# Nanobody design against a Serratia leucine rich repeat variant

The target is a leucine rich repeat variant from Serratia, possibly a single domain of it: MINSAKEFITLRESDNPDDYHRAIHEDIHADVWDDVIDNHPDMKVWIIANKNVPLRILKKLVNDQNKDVRFSIAMKRKLDFDLFDKLASDEDYSVRLCIARNKKVPTEILKKLSNDHEETIREVANQKLGN

The binder starts as this nanobody: QVKLEESGGGLVQAGGSLRLSCAASERDLFRGLIAWFRQAPGAEREFVAVISWILGTTYYADSVKGRFTISRDNAKVTVYLQMNNLKREDTAVYFCAVLNDDDFIVREEDVAYWGQGTQVTVSS

Modelled complex:
Amino acid sequence: MINSAKEFITLRESDNPDDYHRAIHEDIHADVWDDVIDNHPDMKVWIIANKNVPLRILKKLVNDQNKDVRFSIAMKRKLDFDLFDKLASDEDYSVRLCIARNKKVPTEILKKLSNDHEETIREVANQKLGN
Amino acid sequence: QVKLEESGGGLVQAGGSLRLSCAASERDLFRGLIAWFRQAPGAEREFVAVISWILGTTYYADSVKGRFTISRDNAKVTVYLQMNNLKREDTAVYFCAVLNDDDFIVREEDVAYWGQGTQVTVSS
Repeated sequence: MINSAKEFITLRESDNPDDYHRAIHEDIHADVWDDVIDNHPDMKVWIIANKNVPLRILKKLVNDQNKDVRFSIAMKRKLDFDLFDKLASDEDYSVRLCIARNKKVPTEILKKLSNDHEETIREVANQKLGN
Repeated sequence: QVKLEESGGGLVQAGGSLRLSCAASERDLFRGLIAWFRQAPGAEREFVAVISWILGTTYYADSVKGRFTISRDNAKVTVYLQMNNLKREDTAVYFCAVLNDDDFIVREEDVAYWGQGTQVTVSS
């Protein structure tokens, strides 16, 4: 278990693959999630990459100014409908396309994306819908 | 449609070098993981290397560590595989793959898009 923001950052900054494998797969103490996102904003994409990231943290970050943070959320398979719906309306083209490609995207979100103003997003959504 | 195009394959003598390129037909295709796989005749396709587009982190199969380098060019939206000190066992078709995933344990079953492949042949 990762017990501090300092421990998490040390693992992420390591050149040893075993260390960033720990940062991705180990559970993180409940207080550490909020400490990292509040006090170490450059680590947001890294802490989202952790496989145990709580849904509440994804919801806390879904409106982040950094599109790479929002894109990292869009890759997650554990999104609920509200997160899918929010990210399917993202201003960034690549975030919306990531939602269209997400393995767990709900059919209703694909129907919304089939009317997206970007042709590539409409094509992906329609292909998945069978249109 | 969405396409991945590999290039840079060919015939090379053992000890030589090649650089493979993987270009996407769409600039936003490269946002998750981009991996190289290879398949020798009669063998199963195997993982070679992976790069996270956002994080920039890389991971290599043990058989290629120290000889191969995966990299990206953000402006060209291209991923490269620099292959140095090539050996006969490196002979294979090399495939570029995109995963809409942030799991660094790259699995063939999780690949969203495959390239067509480019042949690398290492002669004695």

The site is mostly helical. It includes nonpolar target residues such as Ile24, Val45, Trp46 and Phe71, and basic ones such as Lys51, Lys76, Arg77, Arg101 and Lys103. Numbering is sequential along each chain, with no antibody scheme.

None of these nanobodies has been made or assayed; all structures and outcomes are computed. Each mutant is compared with the parent, the best design up to that point.

## 1. Asp28Lys and Ile54Met

What happens with Asp28Lys in CDR1 and Ile54Met in CDR2? The mutant ranks lower, with no reliable placement on the target. In the parent, Asp28 rests against target Ser94, and Ile54 against target Val45, Asp68 and Phe71. Either the reversed charge or the more flexible methionine could be responsible.

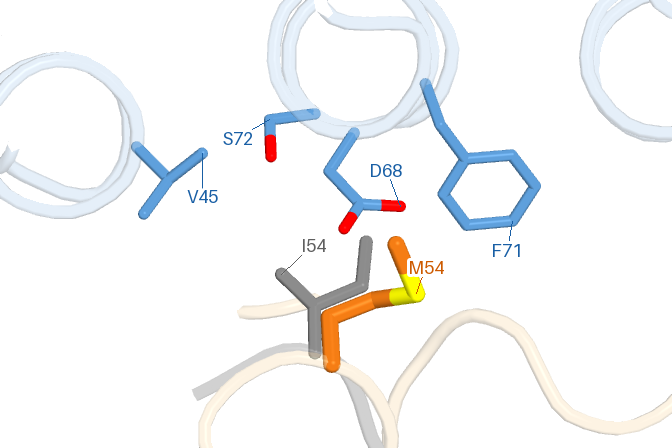
Ile54Met, overlaid on the parent's pose near Val45, Asp68 and Phe71, with the old side chain gray, the new one orange and target residues blue. In every panel, a dashed line is a polar contact in that particular model; the text counts only contacts that most of the models share.

## 2. Asp110Ser

How does Asp110Ser in CDR3 fare? It is predicted to diminish binding, and the pose becomes uncertain. Asp110 forms a salt bridge with target Lys103, so losing its charge is the likely cost.

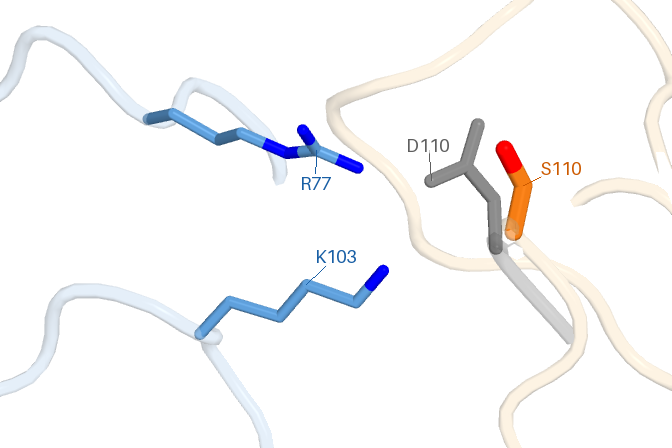
Asp110Ser, overlaid on the parent's pose near target Arg77 and Lys103.

## 3. Ala112Asp

What about Ala112Asp, two residues along? It is predicted to boost binding and joins the parent. Alanine has no consistent contact, while aspartate grazes target Arg101. With so light a touch, attraction to the basic surroundings is a plausible explanation.

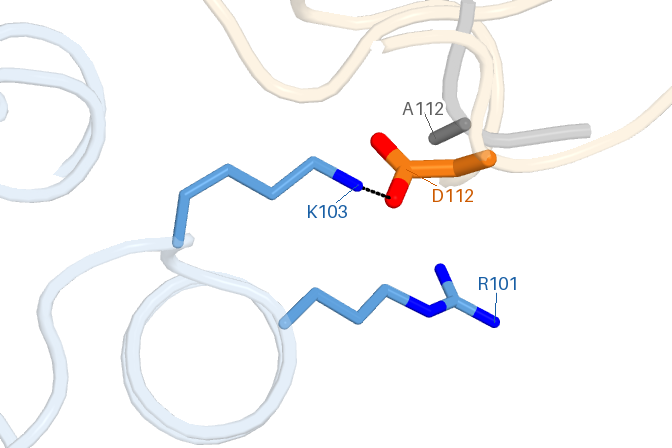
Ala112Asp with target Arg101 and Lys103.

## 4. Tyr59Arg

What does Tyr59Arg do in CDR2? It is predicted to be neutral, and the parent stays. Tyrosine only brushes target His21, and arginine finds no lasting partner. Binder Ile54 also loses its packing on target Val45, at no evident cost.

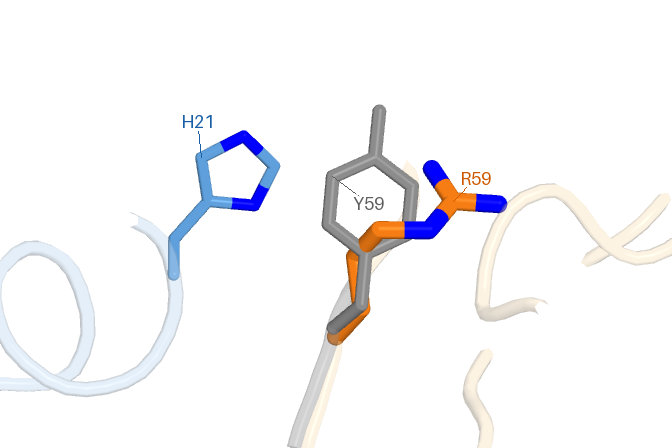
Tyr59Arg beside target His21.

## 5. Tyr59Asp

And the opposite charge, Tyr59Asp? This mutant ranks worse. Like arginine, aspartate gives up the faint contact with target His21, so that loss cannot explain the difference. Its negative charge or shorter reach may matter.

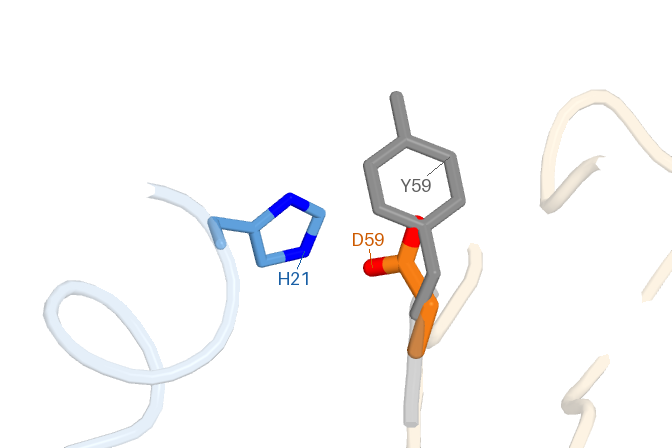
Tyr59Asp beside target His21.

## 6. Asp102Asn and Tyr113Phe

What follows from pairing Asp102Asn and Tyr113Phe in CDR3? Together they are predicted to be deleterious. Asp102 packs and forms a salt bridge with target Lys76, and has a backbone hydrogen bond to Lys51; asparagine merely skims target Ile24, Ala49 and Met75. Phe113 still lies against target Arg101 but lacks tyrosine's hydrogen bond. Either loss could contribute.

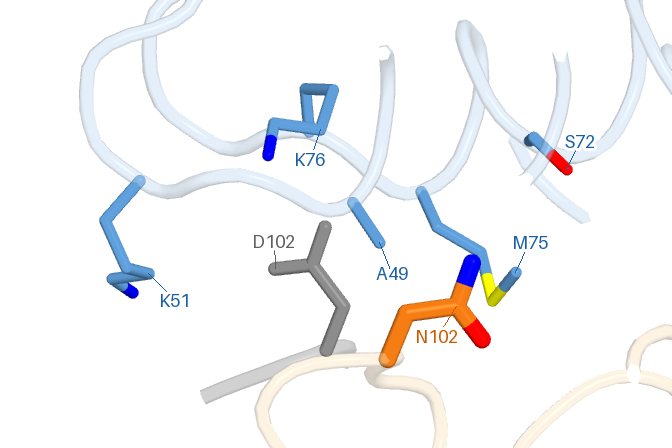
Asp102Asn near target Ala49, Lys51, Met75 and Lys76.

## 7. Ser52Asn

How does CDR2 respond to Ser52Asn? The mutant ranks far lower, and its pose is unreliable. Ser52 has no stable target contact, so the contacts offer no explanation. Perhaps the larger side chain disturbs the loop.

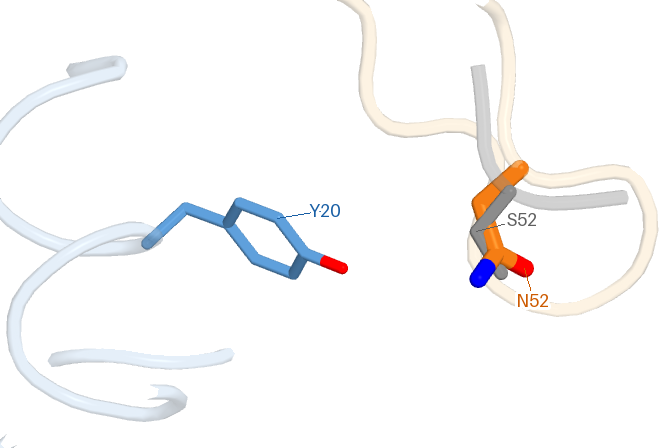
Ser52Asn near target Tyr20.

## 8. Phe104Asp

What is the effect of Phe104Asp in CDR3? It is predicted to diminish binding sharply, leaving no dependable pose. The parent's ring packs against target Ile24, a nonpolar contact that a small, charged side chain is unlikely to replace.

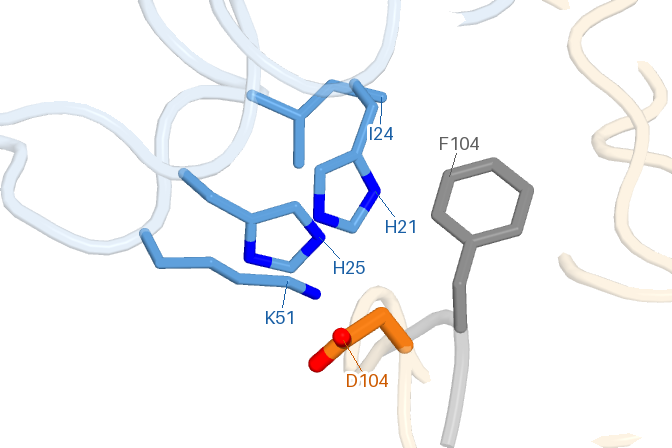
Phe104Asp near target His21, Ile24, His25 and Lys51.

## 9. Asp101Asn

Where does Asp101Asn in CDR3 rank? It ranks lower than the parent. The salt bridge to target Arg77 gives way to glancing contacts with Arg77 and Met75, and binder Ile54 slips off target Phe71. Since the two side chains are similar in shape, charge is the likely cause.

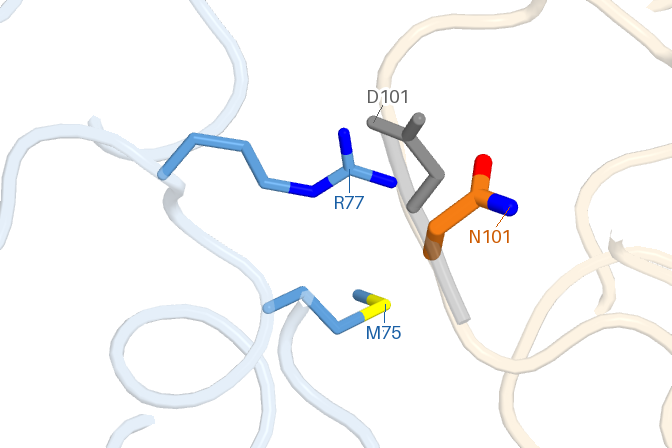
Asp101Asn with target Met75 and Arg77.

## 10. Leu55Ile

What comes of Leu55Ile in CDR2? It is predicted to be strongly deleterious, and no pose can be trusted. Leu55 nestles against target Val45 and Trp46. Isoleucine is the same size but branches nearer the backbone, which suggests that shape matters here.

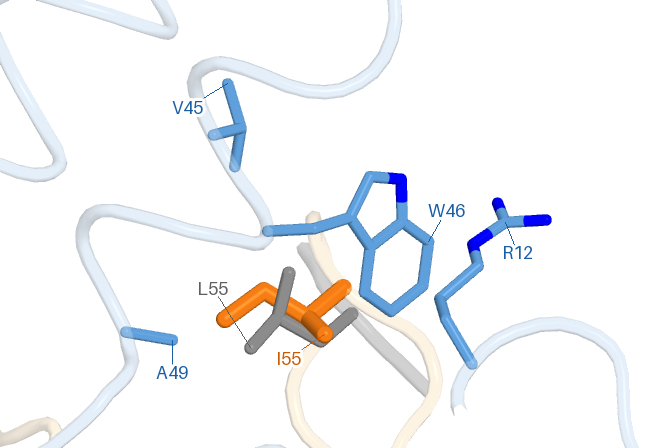
Leu55Ile near target Val45, Trp46 and Ala49.

## 11. Ile54Asn

And next door, Ile54Asn? It ranks much worse, with the placement again in doubt. Ile54 covers target Val45 and Phe71, and a polar amide probably suits that nonpolar surface poorly.

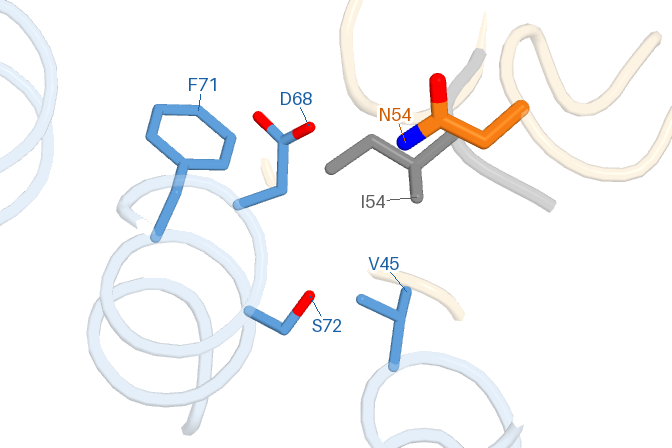
Ile54Asn near target Val45, Asp68 and Phe71.

## 12. Asn100Trp

What does Asn100Trp do in CDR3? It is predicted to be beneficial and is carried forward. Asparagine hydrogen-bonds to the backbone of target Cys98 and packs against Cys98 and Arg101. Tryptophan instead lies on target Phe71, Leu97 and Cys98. Its broad nonpolar ring apparently outweighs both the missing hydrogen bond and binder Ile54's lost contact with Phe71.

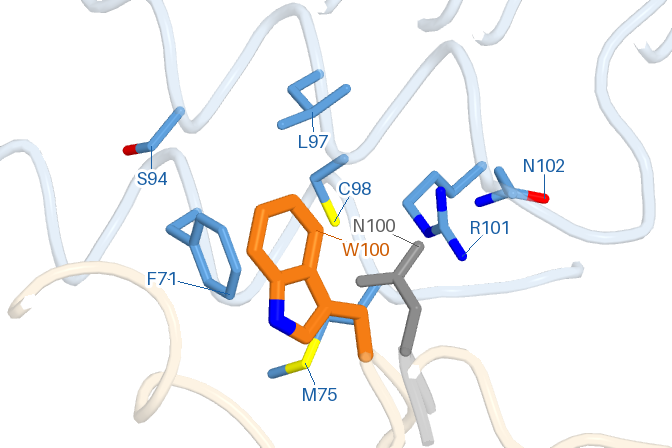
Asn100Trp among target Phe71, Leu97, Cys98 and Arg101.

## 13. Leu99Pro

How does the neighboring replacement Leu99Pro fare? The mutant ranks far lower. Neither residue holds a target contact, but the pose moves. Binder Glu26 gains contacts with target Tyr93 and Thr120, while Trp100 leaves target Phe71 and Leu97, and Asp101 loses its salt bridge to target Arg77. Proline's rigid backbone may redirect the loop.

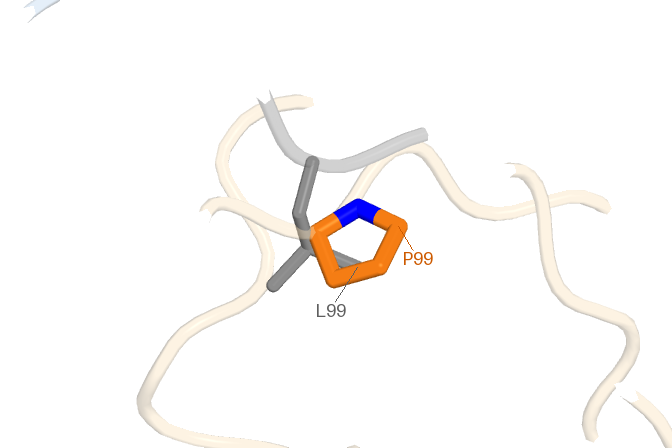
Leu99Pro, with no target residue close enough to draw.

## 14. Asp101Asn

What does Asp101Asn do now that Trp100 is present? It is again predicted to diminish binding. As before, the salt bridge to target Arg77 is traded for slight contact with Met75 and Arg77.

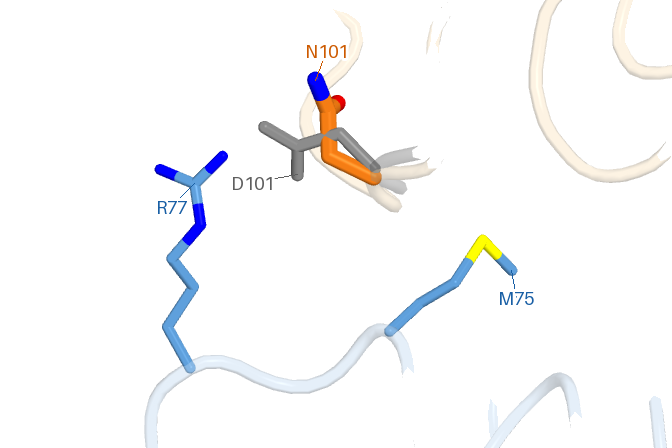
Asp101Asn beside target Met75 and Arg77.

## 15. Asp101Asn and Ile105Glu

What if Asp101Asn comes with Ile105Glu, also in CDR3? The pair ranks higher, and both enter the parent. Asn101 still forfeits the salt bridge to target Arg77, and neither residue at 105 contacts the target consistently. Binder Thr58 gains a hydrogen bond to target Tyr20, while Asp110 stops packing on target Lys103.

Because Asp101Asn alone ranks lower on the same parent, Glu105 appears to make the difference in this pairing. It may restore negative charge near a basic surface, though the contacts do not establish that.

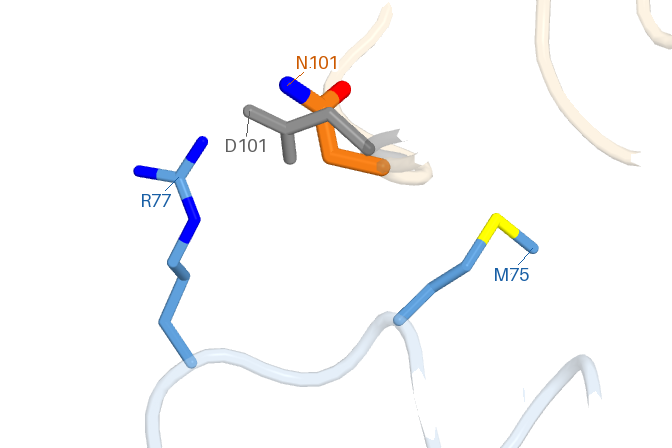
Asp101Asn, one of the two replacements, with target Met75 and Arg77.

## 16. Leu99Pro

How does Leu99Pro behave in this parent? It is predicted to boost binding and is kept. Where leucine has no steady partner, proline makes a backbone hydrogen bond to target Arg101, and binder Glu26 and Asp28 gain contacts with target Tyr93. Binder Thr58 loses its hydrogen bonds to target Tyr20 and His21, and Trp100 leaves target Phe71.

Why the reversal? The parent now carries Asn101 and Glu105, so proline may be cheaper with no salt bridge at 101 left to break.

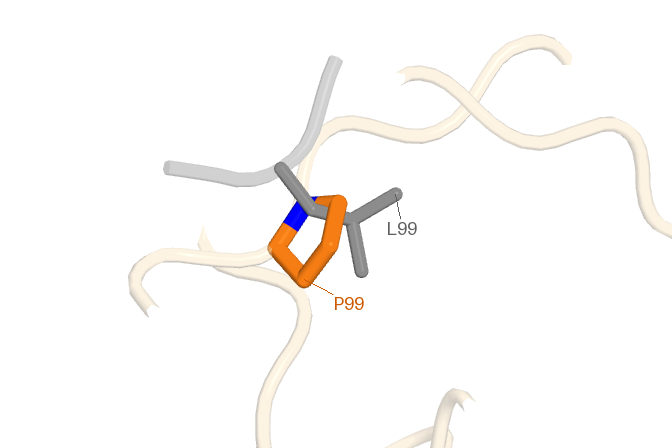
Leu99Pro, with no target residue within drawing range.

## 17. Asp102Arg

What is the result of Asp102Arg in CDR3? It ranks far worse and yields no credible pose. Asp102 packs against target Met75 and Lys76 and pairs with the lysine's charge. Arginine would bring both bulk and likely repulsion.

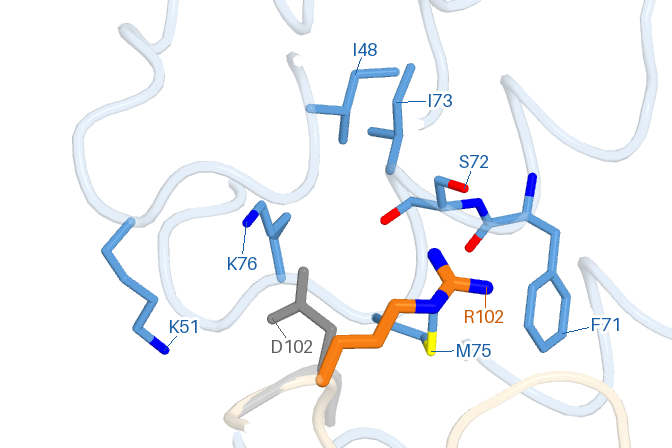
Asp102Arg, overlaid on the parent's pose near target Lys51, Met75 and Lys76.

## 18. Asp102Glu

And Asp102Glu at the same position? It too is predicted to be strongly deleterious. Glutamate keeps the salt bridge and packing with target Lys76 but leaves Met75. Binder Trp100 moves from target Lys103 to Met75 and Cys98, Asp103 gains a hydrogen bond to target His25, and Pro99 loses its bond to target Arg101. One extra methylene seems to rearrange the loop, so charge alone does not appear sufficient.

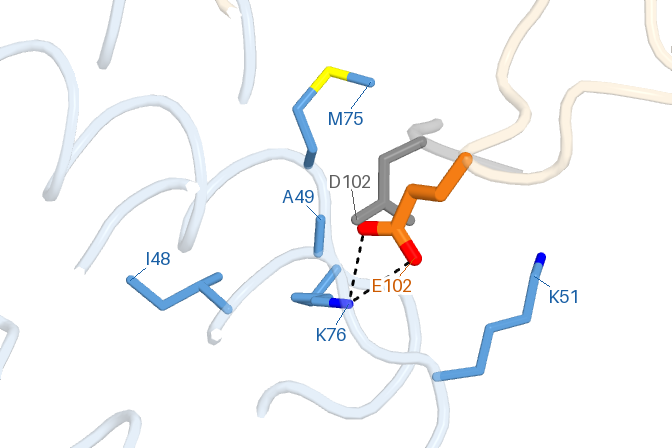
Asp102Glu near target Lys51, Met75 and Lys76.

## The resulting design

The best design overall is mutant 16, with Leu99Pro, Asn100Trp, Asp101Asn, Ile105Glu and Ala112Asp, all in CDR3. It ranks far higher than the start, and its interface is predicted with confidence.

Its sequence is: QVKLEESGGGLVQAGGSLRLSCAASERDLFRGLIAWFRQAPGAEREFVAVISWILGTTYYADSVKGRFTISRDNAKVTVYLQMNNLKREDTAVYFCAVPWNDDFEVREEDVDYWGQGTQVTVSS

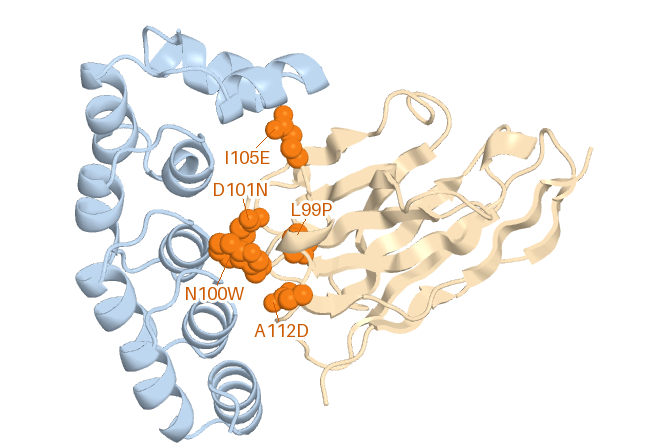
The final complex, with the target pale blue, the binder pale orange and side chains that differ from the start as orange spheres.

## What the target wants from a binder

The predictions favor an acidic CDR3 facing the target's basic residues. In the final model, binder Asp102 pairs with target Lys76, Asp103 with Lys51 and Arg77, Asp110 with Arg77, and Asp112 with Arg101. At 102, the short aspartate is preferred to either glutamate or arginine.

They also favor well-fitted nonpolar side chains: binder Ile54 on target Val45 and Phe71, Leu55 on Val45 and Trp46, and Phe104 on Ile24. Position 100 suits a large aromatic, although Trp100 ends up against target Arg77, Arg101, Asn102 and Lys103, away from its first partners. In CDR1, Arg31 forms salt bridges with target Asp68 and Asp92, but its importance is untested.

The replacements to avoid are asparagine at binder position 52 or 54, isoleucine at 55, aspartate at 59 or 104, and serine at 110. Context matters too: Asn101 is favored only alongside Glu105, and Pro99 only once both are present.